Biochemist: A phenylalanine with a proline right behind it stands out on one strand of this site. The target is a PKD domain-containing protein from Phaeodactylibacter, possibly just one domain of it, and the binder is an 84-residue minibinder.

Target sequence: PFQVQFYDLSDYEPAEWLWDFGDGSTSTDTLPQHTFPGYGTYEVCLTVSNGNGSGMQCKELEFTMPNSTAEAEREAISATAFPNPFQERFSLSLRPGWLPVDAWLEVYDAVGRQVHRQPLRAGVNGVELAGQPGGVYVWRVVQRGQVLRVGKIVKL

Starting binder: MSADERLERLERAMLRSYELLEELLAEFGLSWDDFRDVRRNEVDENSVVIEALVLPEDGSRWTFVFDVRLTDPVRIVSIEVRRA

Folding the sequences together gives this model.
């Protein structure tokens, strides 16, 4: 079973909501929580209406079995970035005992542009970003092309 | 819209999504330490879907989906919090 909490943030001012979850279920709640019965693809449609008309939007939701090998690798790694926020440099601390063979730290700015890349070594890795503007950055630990860990950090 | 303007709006879309993600993580008892991936899927020139994957230690799989319009200002028009 797959539980989904829906939020519709459109500025349409409806008097009525009708959610059709594509599994035989419907709801008139504004913020429904629905449990889908299993793996598969569901077409979820929201119809909103008022005294002057109605509108409908649909999306496909797909629930597939996860790739167990990649998920096991991601679950085995721990990485912590500190301090947050940081001024010029931060440290990325890797799970004790994990050997980062062919592993890299990638750092991206708020628009997804890679601004830094460095190889990882066991333990604590210093990361210098003094030349980058203040703001939000996303970091990734990647090994052999697989993203193992992602996080957010703020530069002052 | 120019290419430079579009890039700036994508930046704002990511920032707004991360701000809401932080609030949602707290609401659902999740941590940035469990954040694993983010994807940006450009639907058309004015729409982007941002998907964030969060995998806490309890084995559950959470996906936060932000549907964003690249207007001025950018607007998140829907959020889905999926738990498996």
């Amino acid at each position: 079973p797959f539980q989904v909490q829906f939020y519709d943030l459109s500025d349409y001012e409806p008097a009525e909501w009708l959610w059709d979850f594509g599994d035989g279920s419907t709801s008139t709640d504004t913020l429904p929580q629905h449990t889908f019965p299993g793996y598969g693809t569901y077409e979820v449609c929201l119809t909103v209406s008022n005294g002057n008309g109605s509108g409908m939007q649909c999306k496909e939701l797909e629930f597939t079995m996860p790739n167990s090998t990649a998920e096991a690798e991601r679950e085995a790694i721990s990485a912590t970035a500190f301090p947050n926020p940081f001024q010029e440099r931060f440290s990325l601390s890797l799970r004790p005992g994990w050997l980062p063979v062919d592993a890299w730290l990638e750092v991206y700015d708020a628009v997804g542009r890679q601004v830094h890349r460095q190889p990882l070594r066991a333990g604590v890795n210093g990361v210098e970003l003094a030349g980058q503007p203040g703001g939000v950055y996303v970091w990734r630990v990647v090994q052999r092309g697989q993203v193992l860990r992602v996080g957010k950090i703020v530069k002052l | 819209m120019s290419a430079d303007e579009r890039l700036e709006r994508l930046e704002r879309a990511m920032l707004r999504s991360y701000e809401l993600l932080e609030e949602l993580l707290a609401e659902f008892g999740l941590s940035w330490d469990d954040f694993r991936d983010v994807r940006r899927n450009e639907v058309d020139e004015n729409s982007v879907v941002i998907e964030a994957l969060v995998l806490p230690e309890d084995g559950s799989r959470w996906t936060f989906v932000f549907d964003v319009r690249l207007t001025d200002p950018v607007r998140i028009v829907s959020i889905e919090v999926r738990r498996a």

What kind of evidence do we have?

Structural biologist: Every structure and outcome here is a computed estimate, and none has been measured. The starting binder has no reliably predicted position on the target.

Biochemist: What does Asn41Arg do, in the binder's first strand?

Structural biologist: It scores below the start. A small neutral amide becomes a long, positive side chain, but neither version docks convincingly, so there are no contacts to explain the drop.

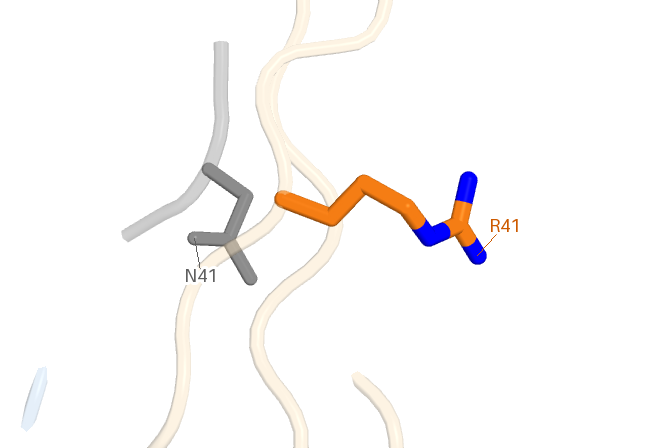
Asn41Arg, with the old binder laid onto the new pose and no target residue near enough to draw; close-ups show the old side chain in gray, the new in orange and target residues in blue. Dashes in these pictures mark polar contacts in a single prediction; only those that persist from model to model count as bonds in the text.

Biochemist: And Leu15Phe, in the first helix?

Structural biologist: The modelled interface deteriorates. Phenylalanine keeps the position hydrophobic while adding a rigid ring. The binder's placement is still uncertain, and I cannot tie the loss to any target residue.

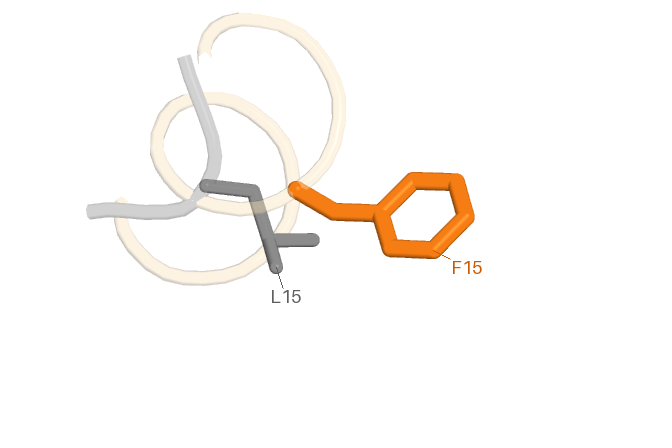
Leu15Phe, with the old binder laid onto the new pose and no target residue within drawing range.

Biochemist: How about Trp32Tyr, in a binder loop?

Structural biologist: That is expected to reduce affinity. Tyrosine offers less aromatic surface than tryptophan, but without a trustworthy pose for either, I cannot say whether that is the cause. The start remains the running best.

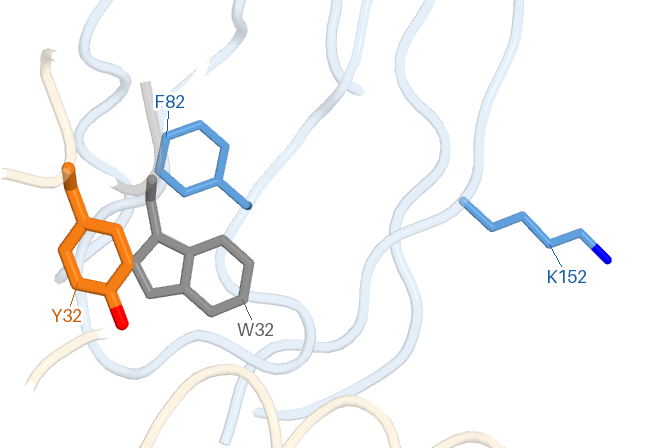
Trp32Tyr, shown with target Phe82 and Lys152.

Biochemist: What happens with Ile79Val/Ala84Gln, both in the fourth strand?

Structural biologist: The modelled interface improves, and this becomes the running best. There is now a credible pose. Binder Val79 rests against target Tyr7 and hydrogen-bonds with it backbone to backbone, as paired strands do in a sheet. Gln84, at the binder's very end, lies against target Phe2 and Phe63.

Valine suits a strand and is a little smaller than isoleucine, while glutamine reaches farther than alanine. Either could help, but they arrive together, so neither can take the credit alone.

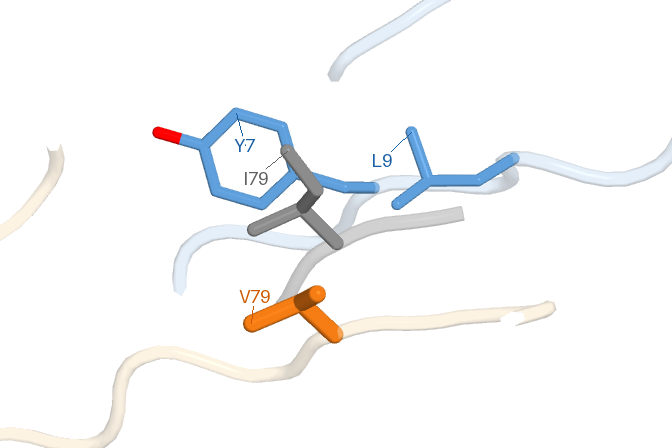
Ile79Val, shown with target Tyr7 and Leu9.

Biochemist: With those two in place, what does Asp37Asn do in the first strand?

Structural biologist: It scores level with the running best and is not kept. Binder Asp37 lies against target Arg74 and forms a salt bridge with it, whereas the neutral asparagine has no persistent partner. I infer that this charge pair contributes little in this pose.

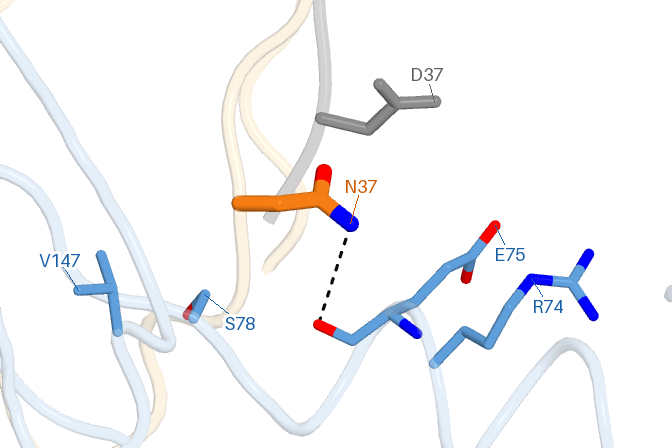
Asp37Asn, shown with target Arg74, Glu75, Ser78 and Val147.

Biochemist: And reversing a charge in the fourth strand, with Arg82Glu?

Structural biologist: The modelled interface deteriorates sharply. Binder Arg82 lies against target Val4 and Leu61, and with glutamate there the complex no longer has a dependable pose. Arginine's long hydrocarbon stem can cover nonpolar residues while its charged tip stays in water. Glutamate is shorter and may bring its charge too close to them, though length and charge change together here.

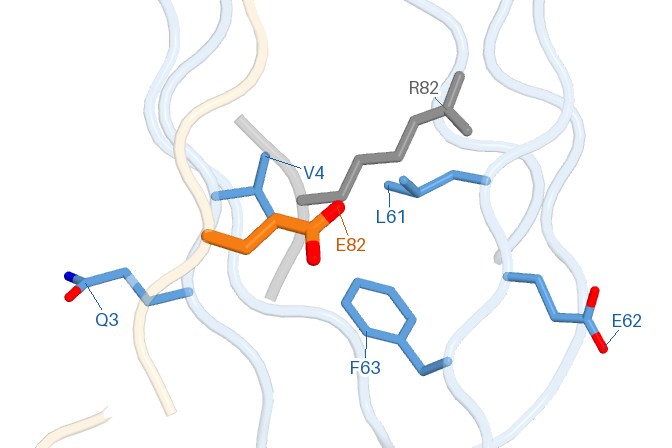
Arg82Glu, shown with target Gln3, Val4, Leu61, Glu62 and Phe63.

Biochemist: What about Arg75Lys, earlier in that strand?

Structural biologist: It is expected to enhance affinity, and it is carried forward. Binder Arg75 forms a salt bridge with target Asp11. Lysine retains that bridge and also nestles against the aspartate. Perhaps its slimmer end fits beside this target loop more easily than arginine's broad guanidinium group.

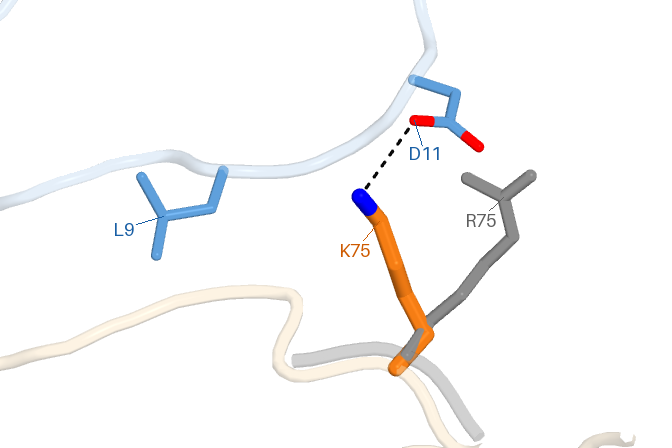
Arg75Lys, shown with target Leu9 and Asp11.

Biochemist: How does Phe28Tyr fare, in the first helix?

Structural biologist: It scores below the running best. Binder Phe28 leans on target Gln5, and the tyrosine version cannot be placed with confidence. The only addition is a hydroxyl, so I suspect it lacks either room or a hydrogen-bond partner where the helix meets the target strand.

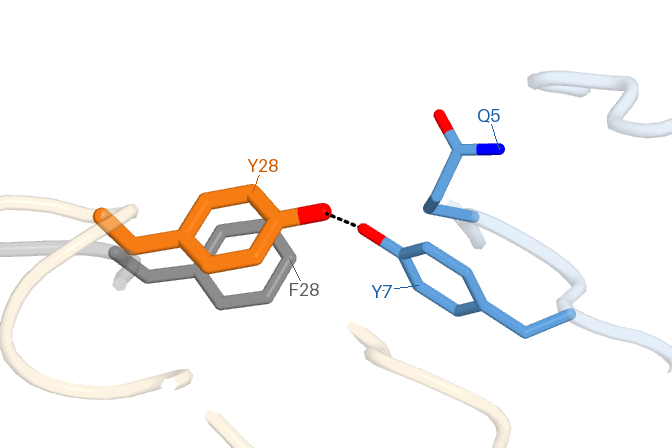
Phe28Tyr, shown with target Gln5 and Tyr7.

Biochemist: And Val81Leu, back in the fourth strand?

Structural biologist: That scores far below the running best. Binder Val81 pairs its backbone with target Gln5 and sets its side chain against target Tyr7. With leucine, the docking becomes uncertain. Valine branches right beside the backbone, which favors an extended strand, while leucine branches farther out and takes more space. Either difference might disturb the pairing.

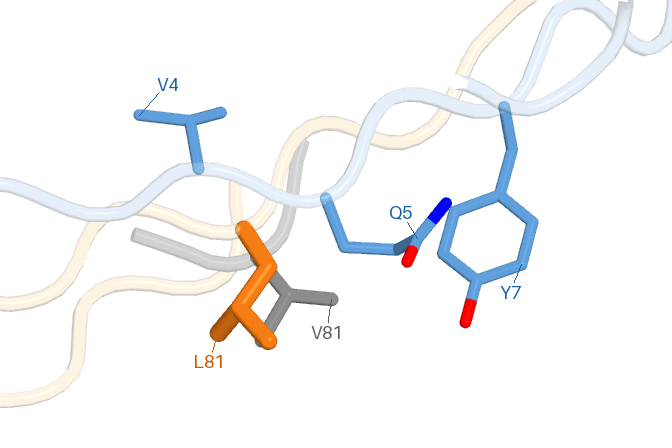
Val81Leu, with the variant laid onto the earlier design's pose, shown with target Val4, Gln5 and Tyr7.

Biochemist: What if position 75 changes again, with Lys75Ser?

Structural biologist: The modelled interface is essentially unchanged, and lysine stays. Serine gives up both the salt bridge and the packing with target Asp11, and finds nothing lasting in their place. So the bridge looks dispensable. Lysine's advantage over arginine may owe more to shedding an awkward group than to gaining a contact.

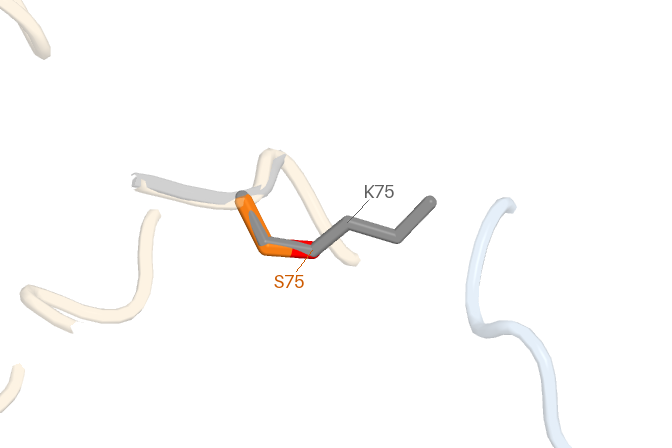
Lys75Ser, with the old binder laid onto the new pose and no target residue close enough to appear.

Biochemist: What does Asp67Asn do, in the third strand?

Structural biologist: It is expected to reduce affinity greatly. Binder Asp67 forms a salt bridge with target Lys59, and the asparagine version has no well-defined pose. The two side chains are nearly the same size, which points to the negative charge as the important feature. The same chemical swap is harmless at position 37, so the worth of a salt bridge seems to depend on where it sits.

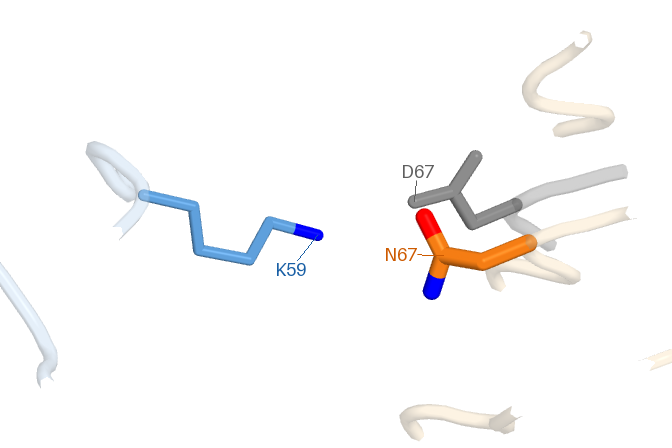
Asp67Asn, shown with target Lys59.

Biochemist: And lengthening an acid in a loop, with Asp33Glu?

Structural biologist: It scores about the same as the running best. Binder Asp33 only grazes target Arg149, while Glu33 hydrogen-bonds to that arginine through its backbone. Elsewhere, binder Arg61 picks up a salt bridge with target Glu71. These polar contacts bring no net gain, perhaps because water competes well for them, and the substitution is dropped.

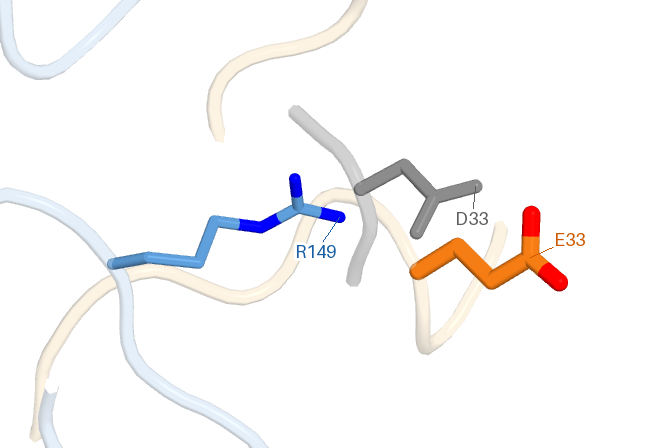
Asp33Glu, shown with target Arg149.

Biochemist: How about Arg12Phe, in the first helix?

Structural biologist: Predicted affinity holds steady. Binder Arg12 has no consistent contact with the target, whereas phenylalanine reaches target Val111. The bridge between binder Arg61 and target Glu71 appears here too. A ring against a valine is a reasonable hydrophobic match, but apparently not a valuable one at this spot, and Arg12 remains.

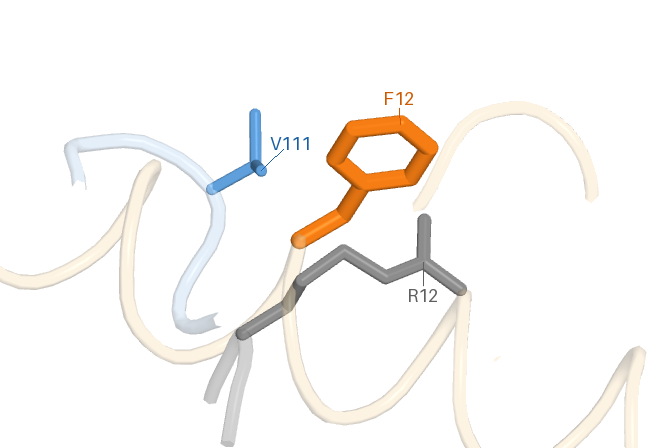
Arg12Phe, shown with target Val111.

Biochemist: What comes of Glu80Gln, in the fourth strand?

Structural biologist: The modelled interface deteriorates severely. Binder Glu80 lies against target Val4 and Phe6, and with glutamine the prediction cannot settle on a pose. Glutamine could offer much the same packing, so those contacts alone do not explain the loss. The charge probably matters, and target Lys59 is nearby.

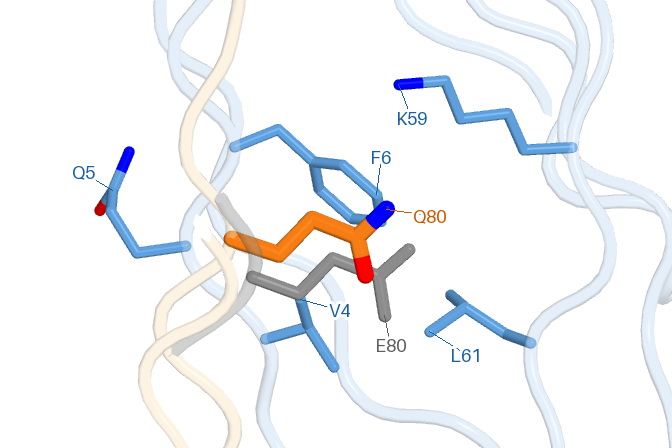
Glu80Gln, shown with target Val4, Gln5, Phe6, Lys59 and Leu61.

Biochemist: And Glu11Asp/Glu57His, one in the first helix and one in a loop?

Structural biologist: The pair scores on a par with the running best and is left behind. One substitution shortens an acid and the other replaces an acid with an imidazole ring. Neither binder position keeps a regular contact with the target before or after, which fits the lack of change.

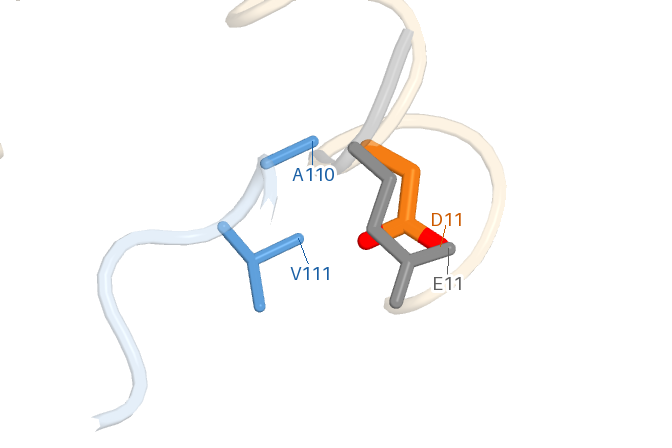
Glu11Asp, with the old binder laid onto the new pose, shown with target Ala110 and Val111.

Biochemist: What does an aromatic residue do at position 80, with Glu80Tyr?

Structural biologist: It scores far below the running best. Tyrosine might seem a good partner for target Val4 and Phe6, the residues that glutamate touches, yet no reliable pose survives. Its bulk may contribute, but the feature it shares with glutamine is the missing negative charge.

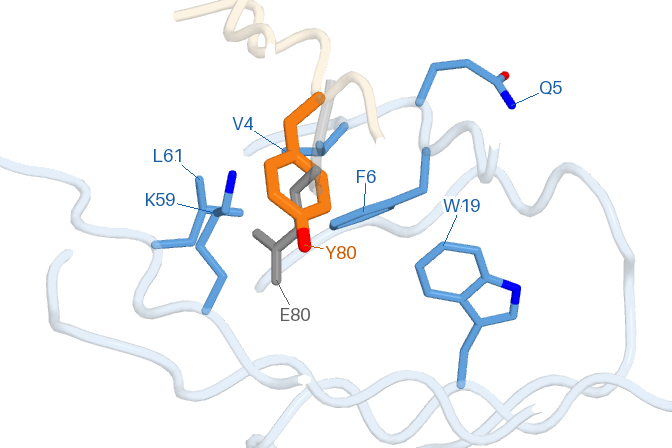
Glu80Tyr, shown with target Val4, Gln5, Phe6, Trp19, Lys59 and Leu61.

Biochemist: And Glu80Lys?

Structural biologist: A large reduction in affinity is expected, and again the binder's position becomes uncertain. Lysine has a hydrocarbon stem that could cover target Val4 and Phe6, but it brings a positive charge near target Lys59. With an amide, an aromatic and a base all faring so poorly, the simplest inference is that this position needs an acid.

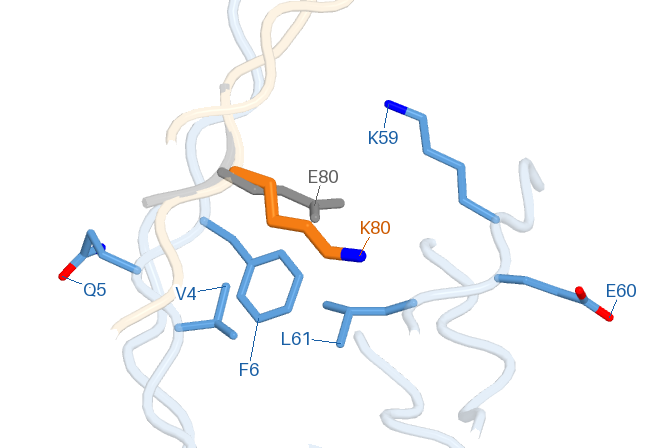
Glu80Lys, with the variant laid onto the earlier design's pose, shown with target Val4, Gln5, Phe6, Lys59, Glu60 and Leu61.

Biochemist: What about Arg40Leu, in the first strand?

Structural biologist: The modelled interface improves greatly, and this becomes the running best. Binder Arg40 has no stable partner, but leucine settles against target Phe82, the phenylalanine you mentioned at the outset. The pose shifts, and binder Leu7 now meets target Phe82, Arg89 and Phe90. Binder Gln84 loses a hydrogen bond to the backbone of target Thr64.

My reading is that replacing a flexible, charged side chain with a compact, nonpolar one lets a hydrophobic cluster close around the ring, outweighing the lost bond.

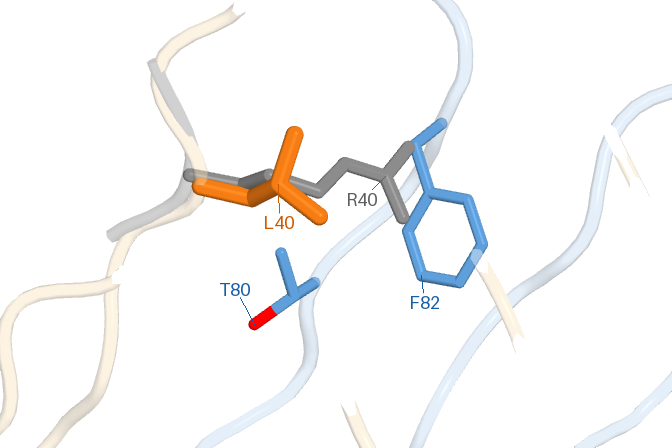
Arg40Leu, with the old binder laid onto the new pose, shown with target Thr80 and Phe82.

Biochemist: Which design is best overall?

Structural biologist: That last one, which carries Arg40Leu/Arg75Lys/Ile79Val/Ala84Gln. It scores far above the start, and its interface is predicted with confidence.

Final binder: MSADERLERLERAMLRSYELLEELLAEFGLSWDDFRDVRLNEVDENSVVIEALVLPEDGSRWTFVFDVRLTDPVKIVSVEVRRQ

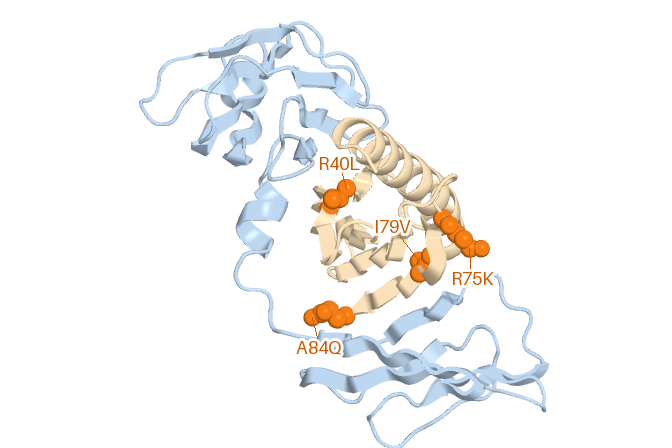
The whole final complex, with the target in pale blue, the binder in pale orange and the side chains that differ from the start as orange spheres.

Biochemist: So what does this target want from a binder?

Structural biologist: The predictions favor a paired strand and a hydrophobic cluster. Binder Val77, Val79, Val81 and Arg83 hydrogen-bond through their backbones with target Leu9, Tyr7, Gln5 and Gln3, respectively. Along that strand, the favored side chains are a compact valine at 81, a long arginine at 82 over target Val4 and Leu61, and the combination of Val79 and Gln84. Beside it, phenylalanine is preferred to tyrosine at binder position 28.

Target Lys59 appears to want acids. Binder Asp67 and Glu80 both form salt bridges with it in the final model, and every tested replacement of either is heavily penalized.

Target Phe82 favors nonpolar company, supplied by binder Leu40 together with Leu7, Leu10 and Met14. Binder Glu11 joins them and hydrogen-bonds to target Ser91, while Trp32 rests on target Pro96. Apart from Leu40, these roles are read from the final model and are not tested in that pose.

Binder positions 12, 33 and 37 tolerate the substitutions tried, though only before the pose shifts, and at 75 serine does as well as lysine. The predictions argue against neutralizing the acids near target Lys59, putting leucine at binder position 81 or glutamate at 82, and leaving arginine at 40, where a leucine can reach the target's phenylalanine.